Scientist: The surface to be covered is a set of helices and a neighbouring loop, rich in arginine, on a periplasmic heavy metal sensor from Caldithrix sp. The binder is a nanobody, numbered sequentially along its chain.

The target is: MRISNSVLKHTGLCCTIILFTLVGTILGQPRRRTLPDSSEIGVMVDTLAANLTLSDSVKSKVNRVYFASFTELKKELGGNRDDFRAMRNIRREITEKREKDTMALLNDKQKKAFTKIIEKRHNQMRERMKERRRQF

The starting nanobody is: QVQLQESGGGLVQAGGSLRLSCAASGRISSDDVMAWFRQTPGKEREFVAAINLGGDSTLYADSVKGRLTISRGNAKNTVSLQMNVLKPDDTAVYYCAALSDDSDDDQSYWGQGTQVTVSS

The predicted pose of the binder on its target:
Amino acid sequence: MRISNSVLKHTGLCCTIILFTLVGTILGQPRRRTLPDSSEIGVMVDTLAANLTLSDSVKSKVNRVYFASFTELKKELGGNRDDFRAMRNIRREITEKREKDTMALLNDKQKKAFTKIIEKRHNQMRERMKERRRQF
Amino acid sequence: QVQLQESGGGLVQAGGSLRLSCAASGRISSDDVMAWFRQTPGKEREFVAAINLGGDSTLYADSVKGRLTISRGNAKNTVSLQMNVLKPDDTAVYYCAALSDDSDDDQSYWGQGTQVTVSS
């Protein structure tokens, strides 16, 4: 008994929907360490701007600093991924430049607040490095 | 490394309410941003709401302002998304993310997502 064209069309549509759903689910769910995309960078900047009470003008400038910084990071990581020490140094240098360039846009009150944020990040990095040594 | 676990998704009628929760384990700073994103099949992932873990700063997508509220949960390193006056357009998989401005390893971590379905 042959399958009618109507049944084949519904079967084809279901397969298309299932494949589309599976691809979307797989691509959208991995618990992976990834560099932030443009929307994530925007959220990071907007949240920082709210935390530091940035004017719209300063926020726009910080936004440009962040996008440029992560664009450079993506470029550098694409070229040197097999040398982990060089990659760590490149990440640190790019991050420190982003912090310096952001700091230069801030008033004195905002600089003090941002300095505390940076100090917390550095302390946490030191604690992570201690934990890694214990695991090895 | 950070592990994220979402909960609270489900089926709800239009106009109803739902509360999502995301628990983070591992090393998280009070300055890290926790955020909710959502995605429907065939569309790009959409930002919903964000909060720093210190609780001082929140951010919302325009499409959800006044209806959805992100807050710190009762447990340490937990955030909640209270969803009120839900619309069929809110149907999506909701993902929790932890976003770090620190380049020590990766800059973001993602949960597996929880389905929210709003019936009309």
């Amino acid at each position: 008994m042959r399958i009618s064209n109507s049944v084949l069309k519904h079967t084809g549509l279901c397969c298309t929907i299932i494949l589309f759903t599976l691809v979307g689910t797989i691509l959208g769910q991995p618990r992976r360490r990834t560099l932030p995309d443009s929307s994530e960078i925007g959220v990071m900047v907007d949240t920082l701007a709210a935390n530091l009470t940035l004017s719209d003008s300063v926020k726009s400038k910080v936004n440009r600093v962040y996008f440029a910084s992560f664009t450079e990071l993506k470029k550098e990581l694409g070229g040197n991924r097999d040398d982990f020490r060089a990659m760590r140094n490149i990440r640190r240098e790019i991050t420190e430049k982003r912090e310096k360039d952001t700091m230069a846009l801030l008033n004195d009150k905002q600089k003090k607040a941002f300095t505390k944020i940076i100090e917390k990040r550095h302390n946490q990095m030191r604690e992570r490095m201690k934990e890694r040594r214990r695991q090895f | 490394q950070v592990q994220l676990q979402e909960s609270g998704g489900g089926l709800v009628q239009a106009g109803g309410s739902l509360r999502l929760s995301c628990a983070a384990s591992g090393r998280i700073s009070s300055d890290d941003v926790m955020a909710w994103f959502r995605q429907t099949p065939g569309k790009e992932r959409e930002f919903v709401a964000a909060i720093n873990l210190g609780g001082d700063s929140t951010l919302y997508a325009d499409s959800v302002k006044g209806r959805l509220t992100i807050s710190r949960g009762n447990a340490k390193n937990t955030v909640s998304l209270q969803m009120n006056v839900l619309k069929p357009d809110d149907t999506a998989v909701y993902y929790c993310a932890a976003l770090s401005d620190d380049s020590d390893d990766d800059q973001s971590y993602w949960g597996q997502g929880t389905q929210v379905t709003v019936s009309s």

Colleague: Every structure and binding effect here is a model's prediction, not an experimental finding. Each step alters the template, meaning the best design so far.

Scientist: Would a variant with R27H, S100N and D105I bind less well than the template?

Colleague: Yes, less well, by prediction. CDR1 loses an arginine, while CDR3 gains an amide and trades an acid for a hydrophobe. Neither design docks reliably, so contacts offer no explanation.

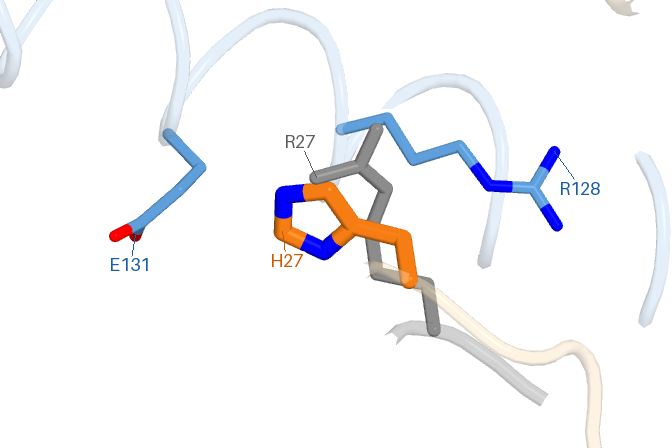
R27H near target Arg128 and Glu131, with the old side chain gray, the new one orange and target residues blue. These views use one predicted model apiece and draw its polar contacts as dashes; only those that persist from model to model count as bonds in the text.

Scientist: Would R27G, A50P and D102K be worth keeping?

Colleague: No, predicted binding declines. Glycine can loosen CDR1, proline constrains CDR2, and lysine reverses a CDR3 charge, but the pose is too uncertain to assign blame.

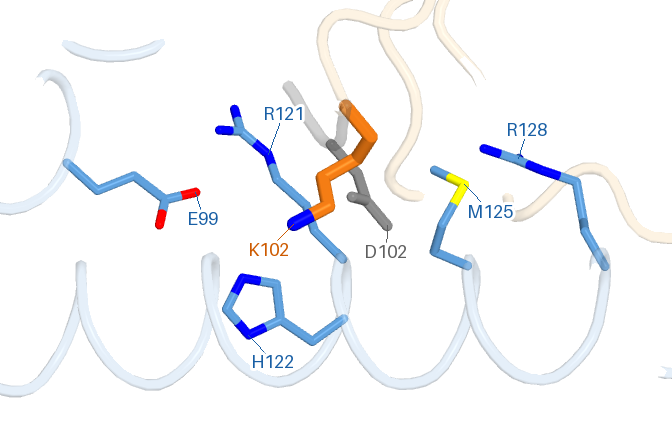
D102K near target Glu99, Arg121 and Arg128.

Scientist: In what direction, if any, would S57K, L59R and D102Y move binding?

Colleague: Downward, in the model. Added positive charge in CDR2 might suit this arginine-rich surface poorly, though no dependable pose supports that guess.

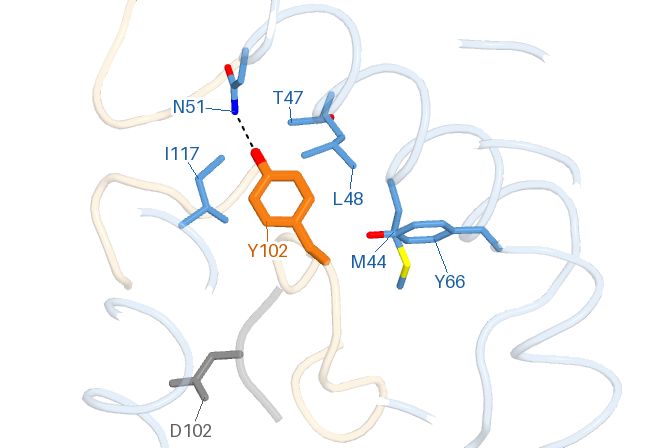
D102Y near target Met44, Thr47 and Tyr66, with the old binder overlaid on the new pose.

Scientist: Are S29G, D102I and S103G predicted to strengthen or weaken binding?

Colleague: Neither; it stays about the same. Removing hydroxyls and an acid from CDR1 and CDR3 leaves the placement unresolved.

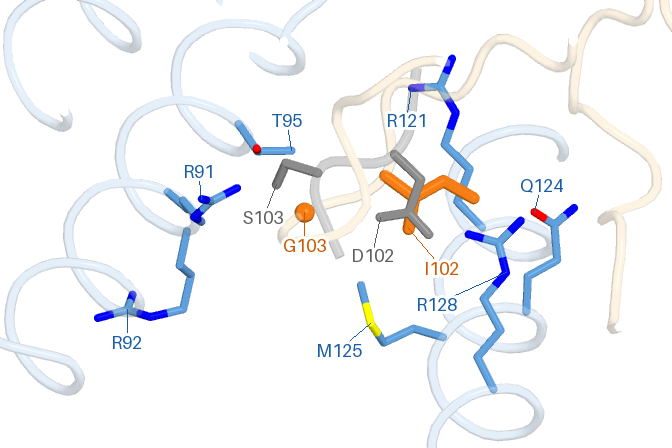
D102I and S103G near target Arg91, Thr95 and Arg128.

Scientist: Are D105T, D106E and S108D harmful or helpful to the complex?

Colleague: Harmful, by prediction. They rearrange CDR3's negative charges, again without a trustworthy pose. The starting design remains the template.

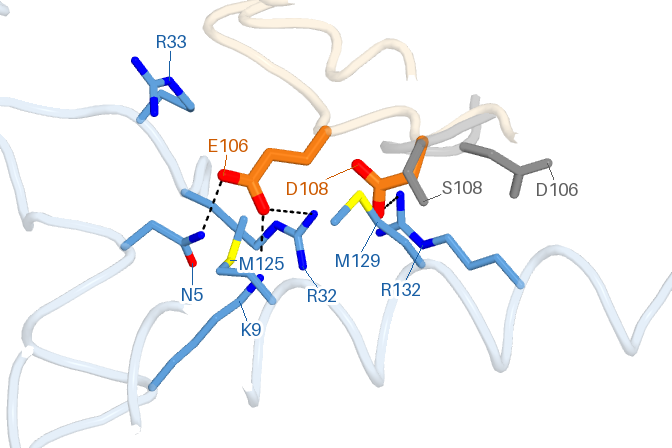
D106E and S108D near target Arg32, Arg33 and Arg132, with the old binder overlaid on the new pose.

Scientist: Would the S57V, D104L and S108T variant bind less well?

Colleague: No, it is predicted to bind far better, and becomes the template. A well-defined pose appears, with CDR2's Val57 against target Thr47, Ala50 and Asn51. In CDR3, Leu104 meets target Met125 and Arg128, while Thr108 hydrogen-bonds to target Glu40 and pairs backbones with target Thr34. Added nonpolar surface may help seat the loops, but no substitution can be credited alone.

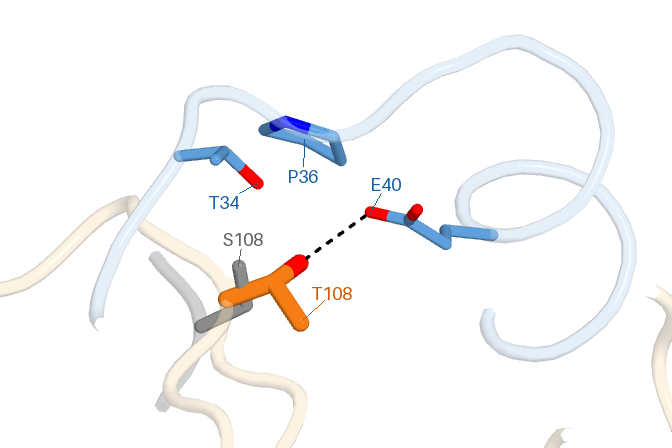
S108T near target Thr34, Pro36 and Glu40.

Scientist: Would S100R be worth adopting?

Colleague: Yes, predicted binding improves, so it stays. CDR3's Ser100 only grazes target Met44, whereas Arg100 lies near target Arg128, a meeting of like charges that doesn't explain the gain. Elsewhere, binder Ser29 settles against target Gln124, and binder Ser30 loses its hydrogen bond to target Lys120.

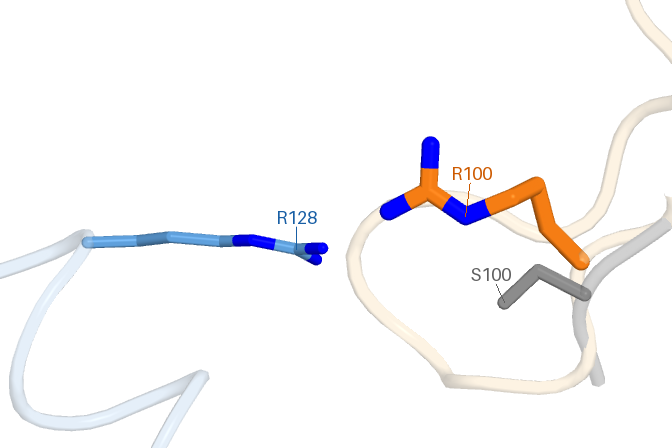
S100R near target Arg128.

Scientist: Which way, if any, would S29A, S30N and L99D move binding?

Colleague: Sharply downward in the model, so the template stands. The pose becomes uncertain. Alanine cannot keep binder Ser29's side-chain hydrogen bond to target Gln124, while binder Ser30 has little contact to lose. CDR3's Leu99 rests on target Glu40, Val43 and Met44, where aspartate would plausibly sacrifice packing and meet repulsion.

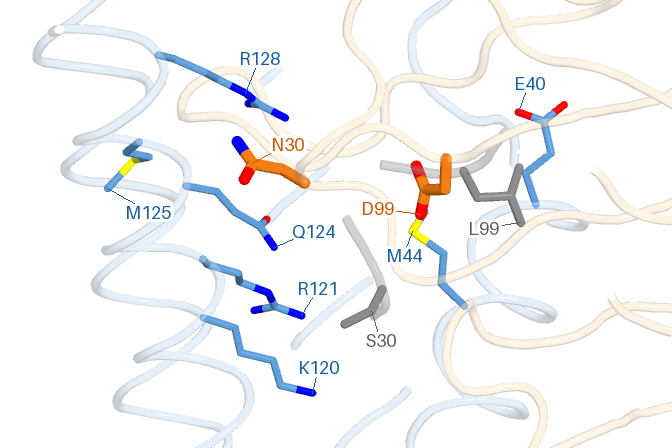
L99D and S30N overlaid on the template's pose, near target Glu40, Met44 and Lys120.

Scientist: Are V33F, D101A and D106A predicted to strengthen or weaken binding?

Colleague: To weaken it greatly, so they are dropped. No reliable pose remains. In the template, CDR3's Asp101 forms salt bridges with target Arg98 and Arg121 and hydrogen-bonds to target Tyr66, while binder Asp106 pairs with target Arg91. Alanine's side chain offers none of this. Phenylalanine in CDR1 might also crowd target Thr47, so the cause isn't isolated.

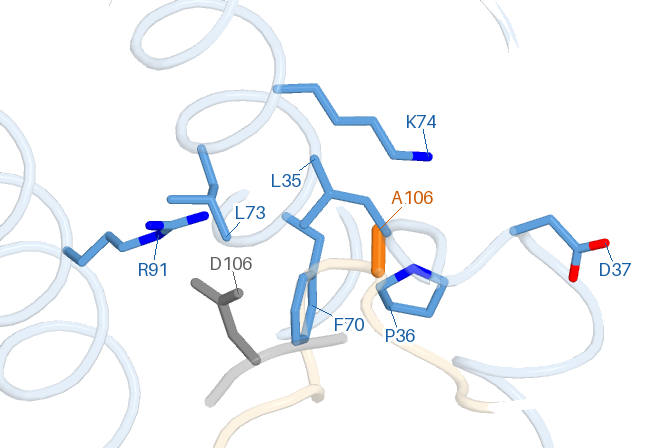
D106A overlaid on the template's pose, near target Leu73 and Arg91.

Scientist: Are V33I, S103A and D106P harmful or helpful?

Colleague: Helpful, by prediction, and they join the template. Binder Ile33 keeps target Thr47 and reaches Met44, which binder Leu99 releases at this step. Binder Ala103 stays against target Arg92 and Thr95 and adds a backbone hydrogen bond to Arg91. Binder Pro106 rests on target Leu73 and Arg91, so packing can apparently replace the salt bridge in this combination.

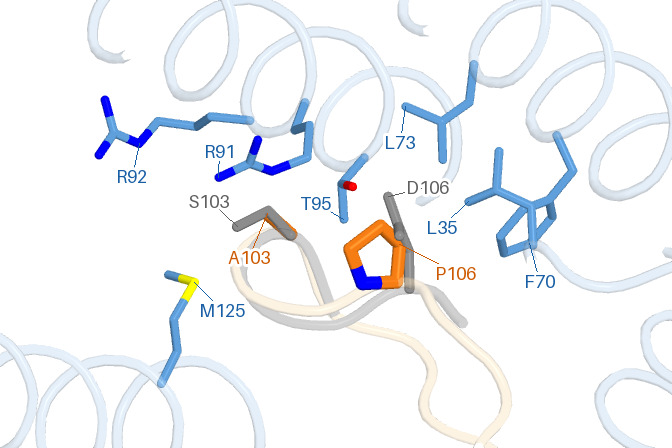
D106P and S103A near target Leu73, Arg91 and Thr95.

Scientist: Would the A50L variant bind less well than the template?

Colleague: Yes, far less well in the model, and it is discarded. CDR2's Ala50 just brushes target Val43, and with leucine the binder has no clear placement. There is probably too little room for the larger side chain.

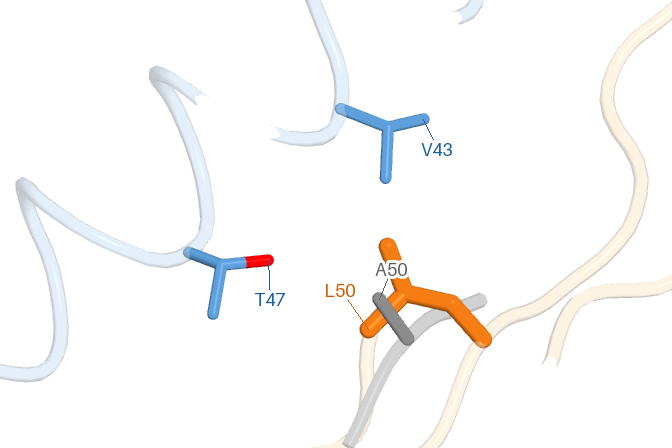
A50L near target Val43 and Thr47.

Scientist: Would S30W, D56T and Q107Y be worth keeping?

Colleague: Yes, computed binding improves, and they carry forward. CDR1's Trp30 lies against target Lys120, replacing a hydrogen bond that serine makes in this template. CDR2's Thr56 hydrogen-bonds to target Asn51, where aspartate has no lasting contact. CDR3's Tyr107 keeps target Arg33 and Thr34 and adds Leu35, perhaps because its ring covers more of the loop.

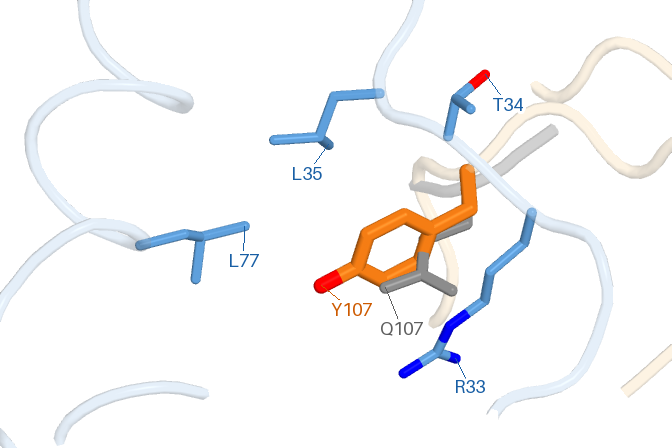
Q107Y near target Arg33, Thr34 and Leu35.

Scientist: In what direction, if any, would S29F move binding?

Colleague: Predicted binding stays put, as does the template. Binder Phe29 exchanges the hydrogen bond to target Gln124 for packing against Gln124 and Arg128, apparently an even trade.

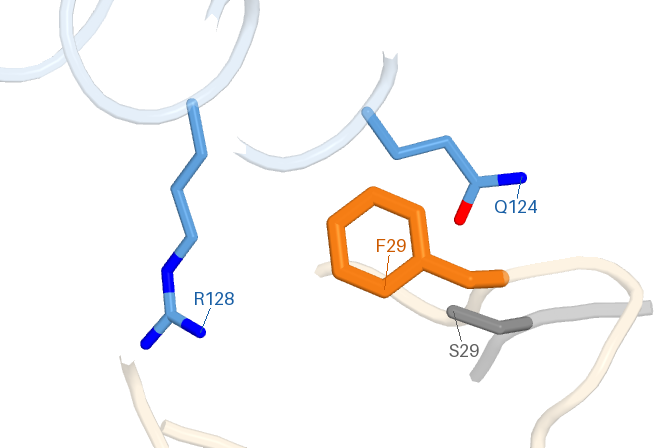
S29F near target Gln124 and Arg128.

Scientist: Are S29R, W30E and L104Q predicted to strengthen or weaken binding?

Colleague: Neither, so they aren't kept. Binder Glu30 forms a salt bridge with target Lys120, but binder Arg29 loses serine's hydrogen bond and approaches the target's like-charged Arg121. Binder Gln104 gives up leucine's packing on target Arg88, Met125 and Arg128 for hydrogen bonds with Arg88 and Arg91. Gains and losses may cancel.

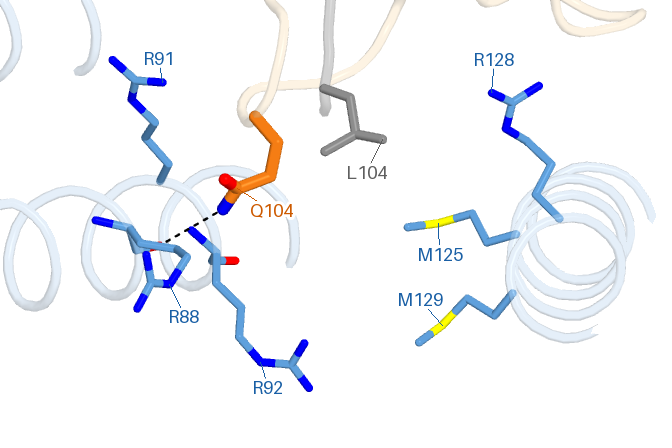
L104Q near target Arg88, Arg91 and Met125.

Scientist: Are R27Y, T56V and D102N harmful or helpful?

Colleague: Roughly neutral by prediction, leaving the template unchanged. Binder Tyr27 trades a salt bridge with target Glu131 for a hydrogen bond to target Gln124's backbone. Binder Val56 loses the bond to target Asn51, and binder Asn102 the bridge to target Arg128. New contacts elsewhere, including binder Pro106 on target Leu35, may compensate.

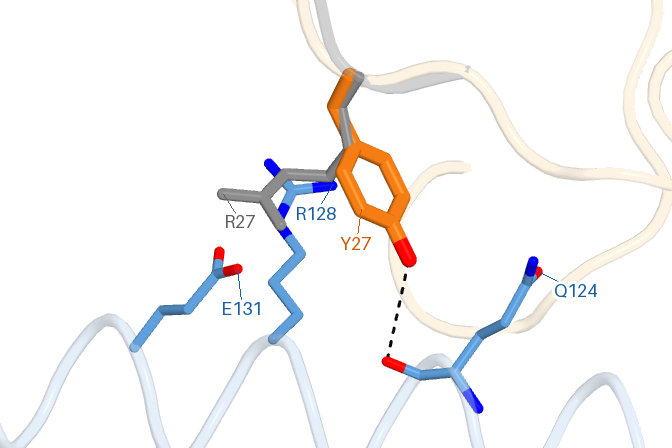
R27Y near target Gln124, Arg128 and Glu131.

Scientist: Which design comes out best overall?

Colleague: The one carrying S30W, V33I, D56T, S57V, S100R, S103A, D104L, D106P, Q107Y and S108T. It is predicted to bind far better than the start, with a confidently modelled interface.

Its sequence is: QVQLQESGGGLVQAGGSLRLSCAASGRISWDDIMAWFRQTPGKEREFVAAINLGGTVTLYADSVKGRLTISRGNAKNTVSLQMNVLKPDDTAVYYCAALRDDALDPYTYWGQGTQVTVSS

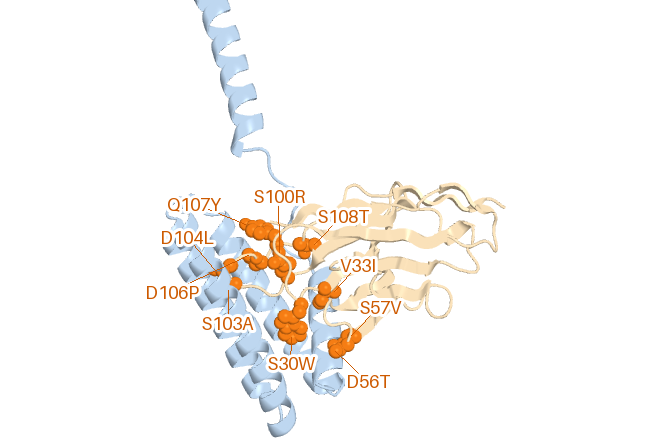
The final complex, with the target pale blue, the binder pale orange and substituted side chains as orange spheres.

Scientist: What does this target want from a binder?

Colleague: The predictions favor aliphatic side chains at binder positions 33, 57 and 99, along the target helix from Glu40 to Asn51, and an acid at 101 facing target Arg98 and Arg121. They favor compact Ala103 and Pro106 beside target Arg91, with binder Tyr107 and Thr108 supplying aromatic packing and hydrogen bonds along the target's loop. Most of this evidence comes from grouped substitutions; binder Arg100 helps on its own, for unclear reasons.

Binder position 29 tolerates varied chemistry, as do 27, 30, 56, 102 and 104 in the combinations tried. The predictions argue against bulk at 50 and, less directly, against an acid at 99, a large ring at 33 or removing the acid at 101.